Variants of a minibinder against ribonuclease H

The target is ribonuclease H from Bacillota: MNRNLNVLEIHTDGACSGNQNDENVGGWGAILKYNSNEKELFGGEVNTTNNRMELMALLRAFQAINKPGQNIVVFSDSAYLVRCFNEKWYEKWLQNGWKNTAKKPVENKDLWEQLLPFLAVHTIEFNKVKGHVNLNSKSTNFEKHFEKFIAANGTKFSYEDFIHATEMNNRADALANKGIDLARSGM

The starting binder is: QDREEPAPNGVYVRVRDKDKTEEEKEEERLIFNPERTPEENFEEAMAEVRRRAGIPLARLILAQ

Predicted starting complex, target first:
């Protein structure tokens, strides 16, 4: 069966635990889906940030792809990640020597530098998904969430696409939490 | 049963210990090369960038 013509889905999530006596511990999760195949990745790190974990999830997902020239659709609940790629903040950084608007070094430059080559070898679309949506609750306003989803990402997505992306983000969140547990066990 | 296998640089891969058809195995190899590390896949991507353009990465990104 020729399924290589289909889109490669990437679903990512990053998480950080830093509100207790625990040290700042982060985790990341990623799911790559191509036709009937899925690959689930996760990891954990101490002394990190939520934004670093969001970028790490994407980086490790890209690094798991064997072939260039893929059509990739990314779903993330990180406004930081999605806006950088869609508003092309990296273009200004490439032109100004990696300085932010305050003329300070851009945070997470090391991860951004590793991510940018993948933009040159693939065709990549970035979509915003709302994280932590309880799909099993009658109180969840699915219609309102769907309307926000298509307002952010376009009317090409069906209601079924929205539900799928939301379910996959919840799964990526669970992987990120496994990453946190892993990092804590190493402490 | 599913198991979690370590990979380089602190990555863990959830491995589904189920029989796959030969078609499913071949599809996986076309997209995901289980014998390559994340670093090898990244270096292959960088090599492809260099082969396509002969110009710096920044120029390729800004031209898109």
């Amino acid at each position: 069966m020729n399924r290589n013509l289909n889109v490669l889905e990437i679903h990512t999530d990053g998480a950080c635990s830093g509100n207790q006596n625990d040290e700042n511990v982060g985790g990341w999760g990623a799911i790559l889906k191509y036709n009937s195949n899925e690959k689930e990745l996760f990891g954990g790190e101490v002394n990190t940030t939520n934004n670093r974990m969001e970028l790490m999830a994407l980086l490790r997902a890209f690094q798991a792809i064997n072939k260039p020239g893929q059509n990739i659709v990314v779903f993330s609940d990180s406004a930081y990640l999605v806006r950088c790629f869609n508003e092309k903040w990296y273009e200004k950084w490439l032109q100004n020597g990696w300085k932010n608007t305050a003329k300070k070094p851009v945070e997470n430059k090391d991860l951004w530098e590793q991510l940018l080559p993948f933009l040159a070898v693939h065709t990549i679309e970035f979509n915003k998904v709302k994280g932590h949506v309880n799909l099993n609750s009658k109180s969840t306003n699915f219609e309102k969430h769907f309307e926000k989803f298509i307002a952010a990402n376009g009317t090409k997505f069906s209601y079924e696409d929205f539900i799928h992306a939301t379910e996959m983000n919840n799964r990526a969140d669970a992987l990120a939490n496994k990453g946190i547990d892993l990092a804590r066990s190493g402490m | 049963q599913d198991r979690e296998e370590p990979a380089p640089n602190g990555v863990y891969v959830r491995v589904r210990d189920k029989d796959k058809t030969e078609e499913e195995k071949e599809e996986e190899r076309l997209i995901f090369n289980p014998e390559r590390t994340p670093e090898e896949n990244f270096e292959e991507a960088m090599a492809e960038v260099r082969r396509r353009a002969g110009i710096p990465l920044a120029r390729l990104i800004l031209a898109q």

All structures and effects described here are computed predictions, and none was measured by experiment.

1. Are the binder substitutions L30E and P34L together a gain, a loss or a wash for predicted binding? Result: A large gain, and this variant becomes the parent sequence. In a binder loop, P34 has no stable contact, whereas L34 rests against target K39, L41 and A64, plausibly filling a nonpolar patch. In helix 1, L30 only grazes the target, while E30 makes a backbone hydrogen bond to target N66. Neither substitution is tested alone.

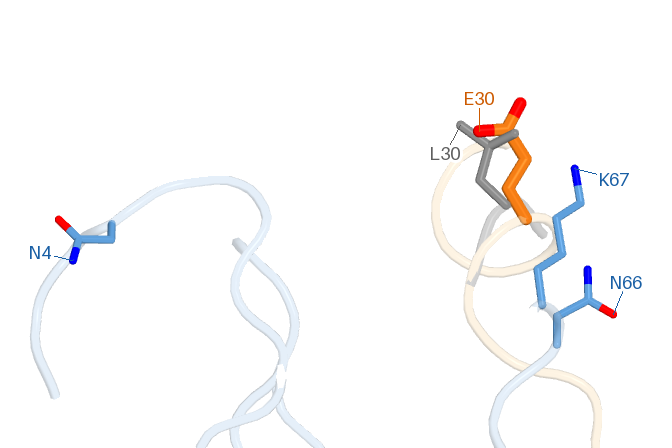
L30E near target N66 and K67, with the old side chain gray, the new one orange and target residues blue. The close-ups each come from a single predicted structure, whose polar contacts are dashed; the text goes by what most predictions agree on, which may be fewer bonds.

2. Do E4I and N41V make the binder bind the target better? Result: Yes, predicted binding goes up, and both are carried forward. In strand 1, I4 gives up a salt bridge to target K178 but still touches target F42. In helix 2, V41 loses a hydrogen bond to the backbone of target Q63, stays against that residue and reaches target F118. Nonpolar side chains may suit these aromatic neighbors better.

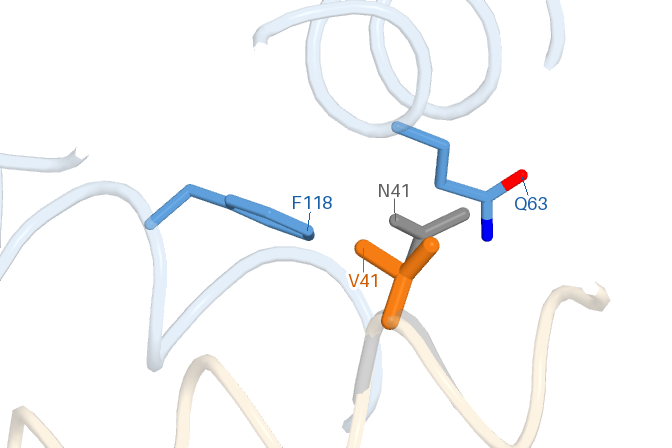
N41V with target Q63 and F118.

3. What do N9G and R14Y do to binding? Result: They enhance predicted binding and join the parent sequence. Loop residue G9 retains the backbone hydrogen bond to target R60. In strand 2, Y14 keeps the backbone pairing with target E40 and the contact with K178, though not with L175. Removing a positive charge beside that lysine may help, as may glycine's backbone freedom.

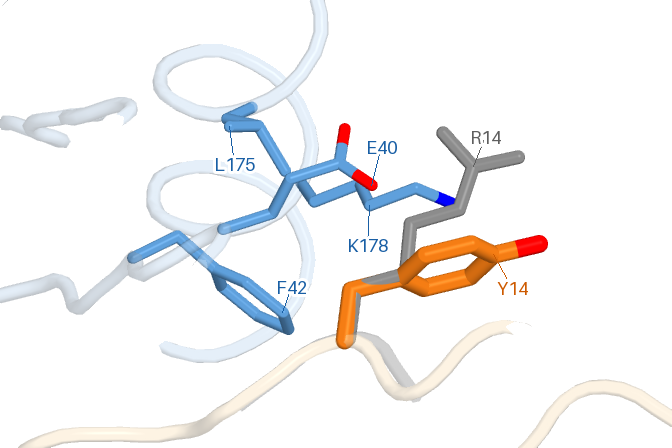
R14Y with target E40, F42, L175 and K178.

4. Do I31F and V49F leave binding intact? Result: No, they severely impair predicted binding, and the parent sequence stays. In helix 1, F31 keeps the contacts with target Y34, N66 and Q70 and adds K67. In helix 2, F49 meets target A120 instead of P117, while binder L57 loses target Y90 and L119. The added bulk may displace helix 3, though either ring could be responsible.

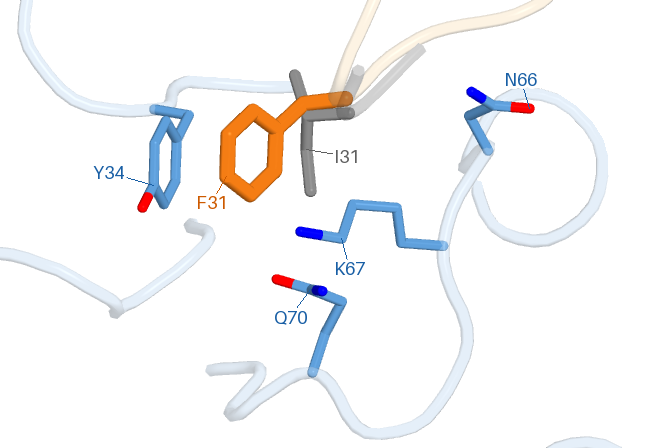
I31F with target Y34, N66, K67 and Q70.

5. Is binding increased, decreased or unchanged by F42Q and A45V? Result: About unchanged in the prediction, so neither is kept. In helix 2, Q42 leaves target P117 but touches F118 and forms hydrogen bonds to Q63 and the Q114 backbone. Binder V45 extends alanine's contact with target F118 to P117 and V121. The new interactions may simply offset the lost aromatic ring.

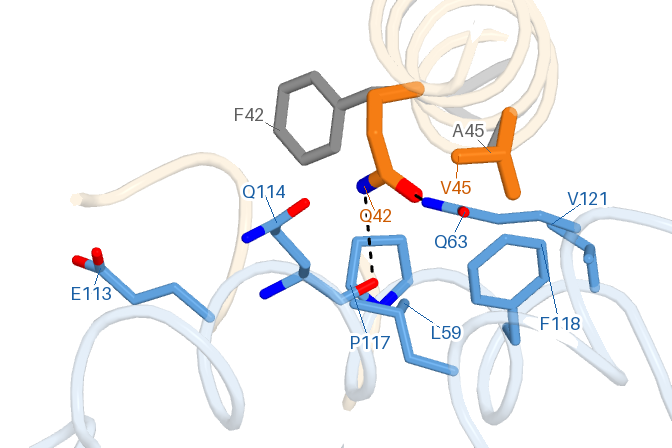
F42Q and A45V with target Q63, Q114, P117, F118 and V121.

6. Do I31M and E40Q push affinity up or down? Result: Neither direction, the prediction suggests, and the parent sequence stands. Like isoleucine, M31 lies against target Y34 and Q70 and pairs with the N66 backbone, so a flexible nonpolar chain seems acceptable. Binder position 40, in helix 2, makes no lasting contact with either side chain.

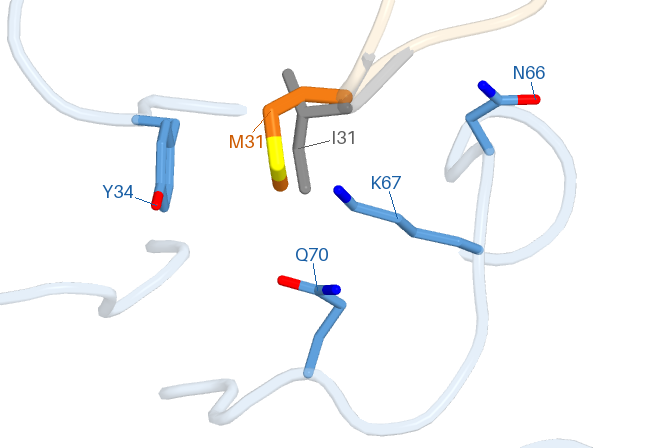
I31M with target Y34, N66 and Q70.

7. Are V41A and F42Q a gain, a loss or a wash? Result: A wash for predicted binding, and neither is adopted. The smaller A41 keeps target Q63 but no longer reaches F118. Binder Q42 picks up that F118 contact and again hydrogen bonds to target Q63 and Q114, which may compensate.

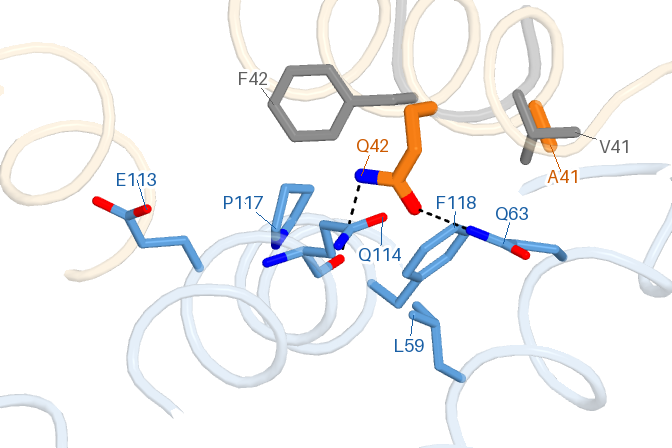
V41A and F42Q with target Q63, Q114, P117 and F118.

8. Does the binder bind better with E24Y and R36G? Result: No, it is predicted to bind far worse, and both are dropped. In the parent sequence, E24 in helix 1 hydrogen bonds to target S36 and N37, and loop residue R36 to the backbone of target Q63 and I65. The variant cannot be placed reliably on the target, so blaming the loss of these bonds is only an inference.

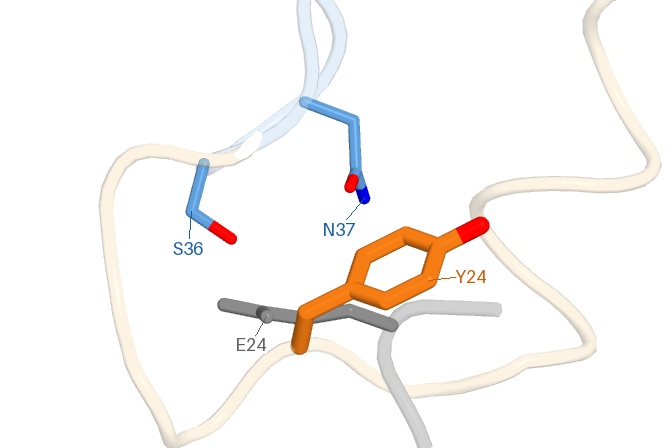
E24Y with target S36 and N37.

9. How do E30N and L57F affect binding? Result: They leave predicted binding about unchanged and are not retained. N30 preserves the bond to target N66, as expected of an interaction made through the backbone. In helix 3, F57 keeps leucine's contacts with target Y90, L119 and A120 and adds E91 and L94, without evident benefit.

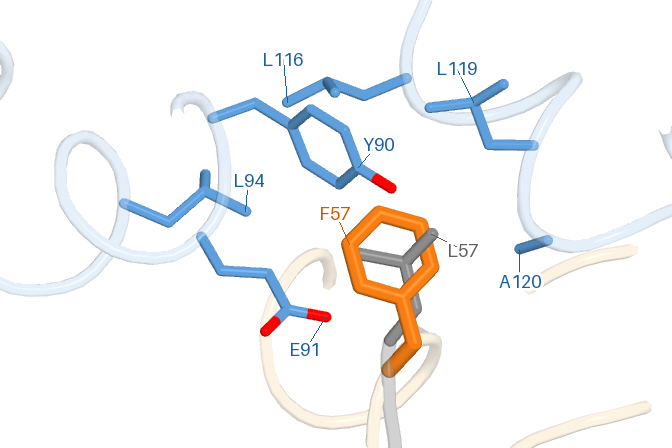
L57F with target Y90, E91, L94, L119 and A120.

10. Does binding stay intact with V11T and I31P? Result: No, predicted binding is greatly impaired, and the parent sequence remains. In strand 2, T11 loses target R60 and puts a hydroxyl by the nonpolar W28 and L41. Binder P31 loses target Q70, and helix 1 contacts rearrange, with binder E24 releasing target S36 and N37. Proline may distort the helix, although the threonine could also contribute.

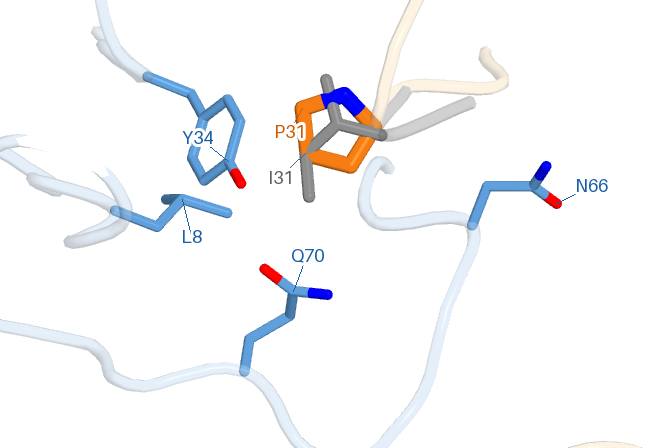
I31P with target L8, Y34, N66 and Q70.

11. Would you classify binding with V11L and E24D as increased, decreased or unchanged? Result: Essentially unchanged as modelled, so neither is carried forward. L11 stays against target W28 and L41 but loses R60, suggesting that this contact is dispensable. The shorter D24 retains glutamate's charge and its hydrogen bonds to target S36 and N37.

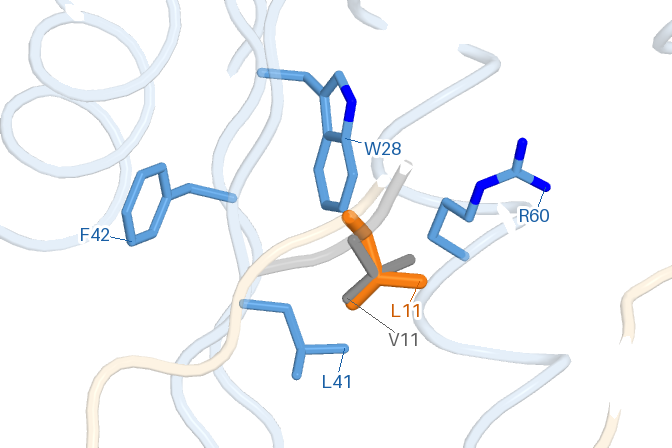
V11L with target W28, L41 and R60.

12. Would you expect Y14F and L60E to move affinity up or down? Result: Neither, it seems, as predicted affinity holds level, and the parent sequence stays. F14 matches tyrosine's contacts with target E40 and K178, so the hydroxyl appears unnecessary. In helix 3, L60 sits against target E91, L94 and Q95, which E60 only brushes, suggesting that this packing contributes little.

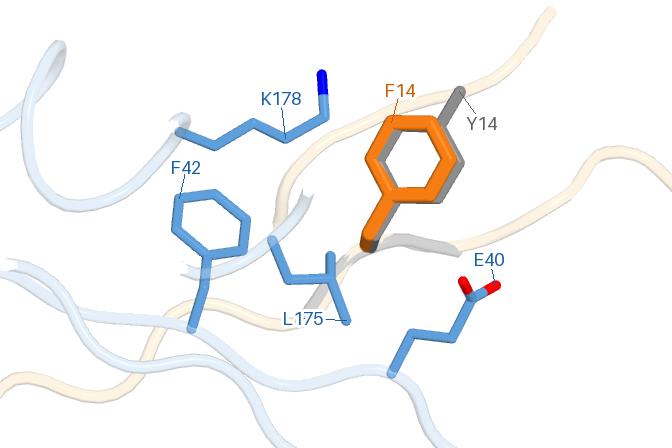
Y14F with target E40, F42, L175 and K178.

13. Do V49Y and Q64S amount to a gain, a loss or a wash? Result: A loss in predicted binding, and both are discarded. Y49 shifts from target P117 to A120, and binder L57 loses target Y90, echoing variant 4 and suggesting that a ring fits poorly here. However, the terminal S64 also gives up glutamine's packing and hydrogen bond with target L94, so the cause may be shared.

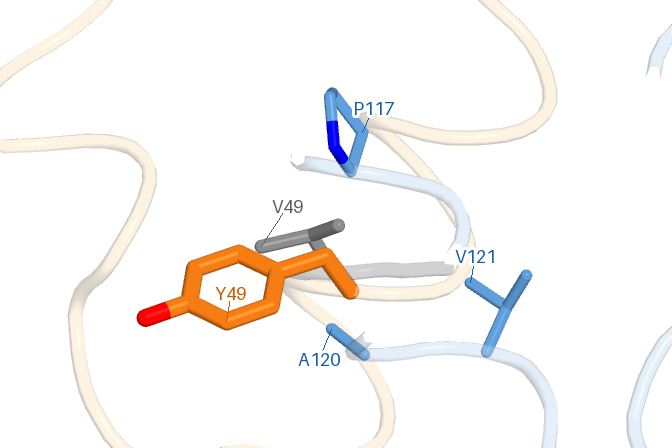
V49Y with target P117, A120 and V121.

14. Do K20N and R36Y improve binding to the target? Result: No, predicted binding is far worse, and neither is kept. Binder loop position 20 only skims target N37 before and after. Y36 loses arginine's hydrogen bonds to the backbone of target Q63 and I65. That is the likelier cause, since arginine can donate to several carbonyls at once and tyrosine cannot match it.

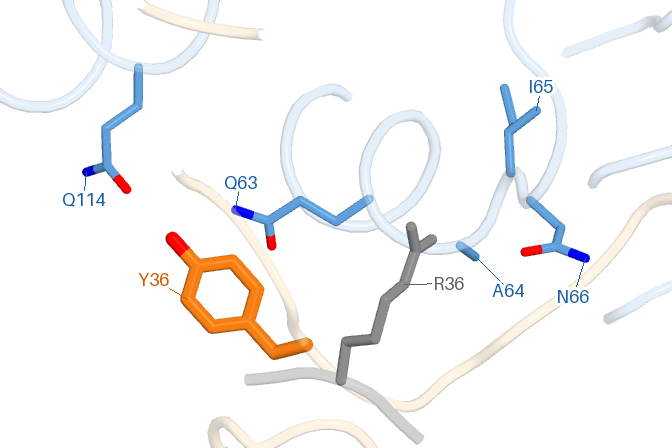
R36Y with target Q63, A64, I65 and N66.

15. What happens to binding with V41S and E48Y? Result: They impair predicted binding, so the parent sequence holds. S41 keeps target Q63 but loses F118, perhaps being too small and polar for that surface. Also in helix 2, Y48 retains glutamate's contacts with target P68 and V121, but binder R52 and L57 lose target V121 and A120 respectively. Either substitution could matter.

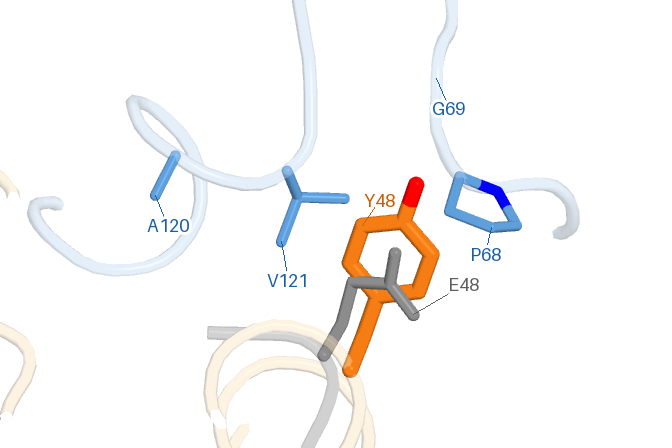
E48Y with target P68, A120 and V121.

16. Is binding left intact by E28D and I61K? Result: No, predicted binding falls sharply, and both are rejected. In helix 1, D28 keeps the salt bridge to target K39, though its packing moves to N37. In helix 3, I61 touches target L116, whereas K61 finds no stable partner. A charge probably suits this nonpolar spot poorly, but its effect is not isolated.

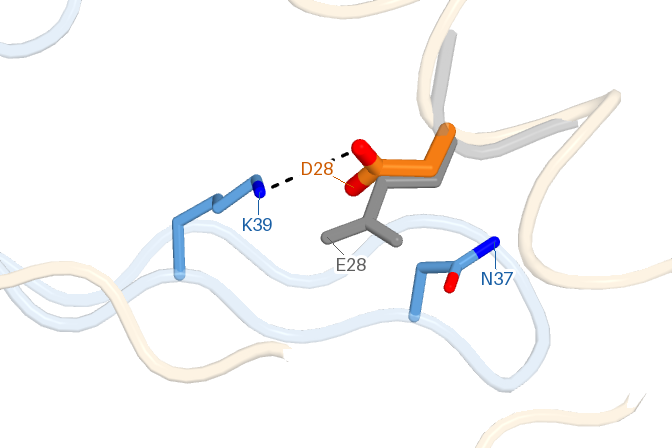
E28D with target N37 and K39.

17. With E24N and L34Q, is binding increased, decreased or unchanged? Result: Greatly decreased in the prediction, and the parent sequence is retained. N24 preserves the hydrogen bonds to target S36 and N37. Q34 loses leucine's contacts with target K39, L41 and A64, and binder E28 loses its salt bridge to K39. Together with variant 1, this points to a need for a nonpolar side chain at binder position 34.

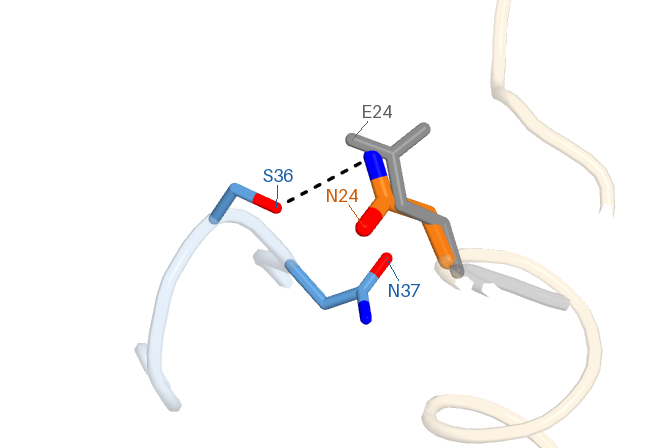
E24N with target S36 and N37.

The best design overall is variant 3, which carries E4I, N9G, R14Y, L30E, P34L and N41V. It is predicted to bind far better than the start, with a confidently modelled interface. Its sequence is: QDRIEPAPGGVYVYVRDKDKTEEEKEEEREIFNLERTPEEVFEEAMAEVRRRAGIPLARLILAQ

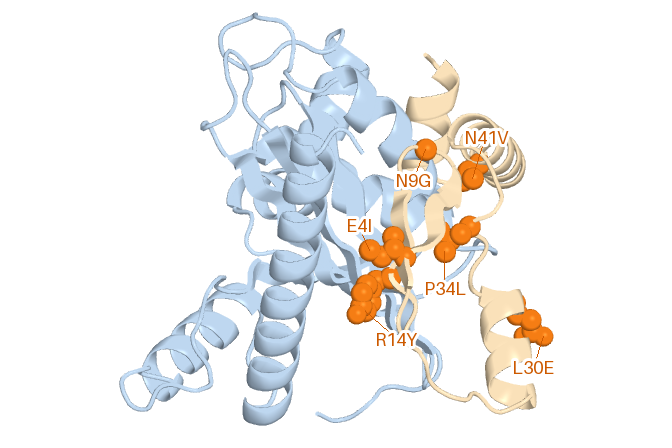
The whole final complex, with the target pale blue, the binder pale orange and side chains that differ from the start as orange spheres.

The predictions favor a binder whose strand 2 pairs with the backbone of target E40 and F42, with valine or leucine at binder position 11 and tyrosine or phenylalanine at 14. The loop after helix 1 appears central, with leucine at 34 against target K39, L41 and A64, and arginine at 36 bonding to the backbone of target Q63 and I65. Elsewhere on the binder, they favor a hydrogen-bonding glutamate or aspartate at 24, isoleucine or methionine at 31, and aliphatic side chains at 41, 49 and 61, facing target F118, P117 and L116 respectively. Binder positions 30, 40, 42, 57 and 60 tolerate some change.

Because the substitutions come in pairs, individual blame remains an inference. With that limit, the predictions argue against replacing binder R36, placing polar residues at 34 or 61 or serine at 41, putting an aromatic ring at 49, and using proline or phenylalanine at 31.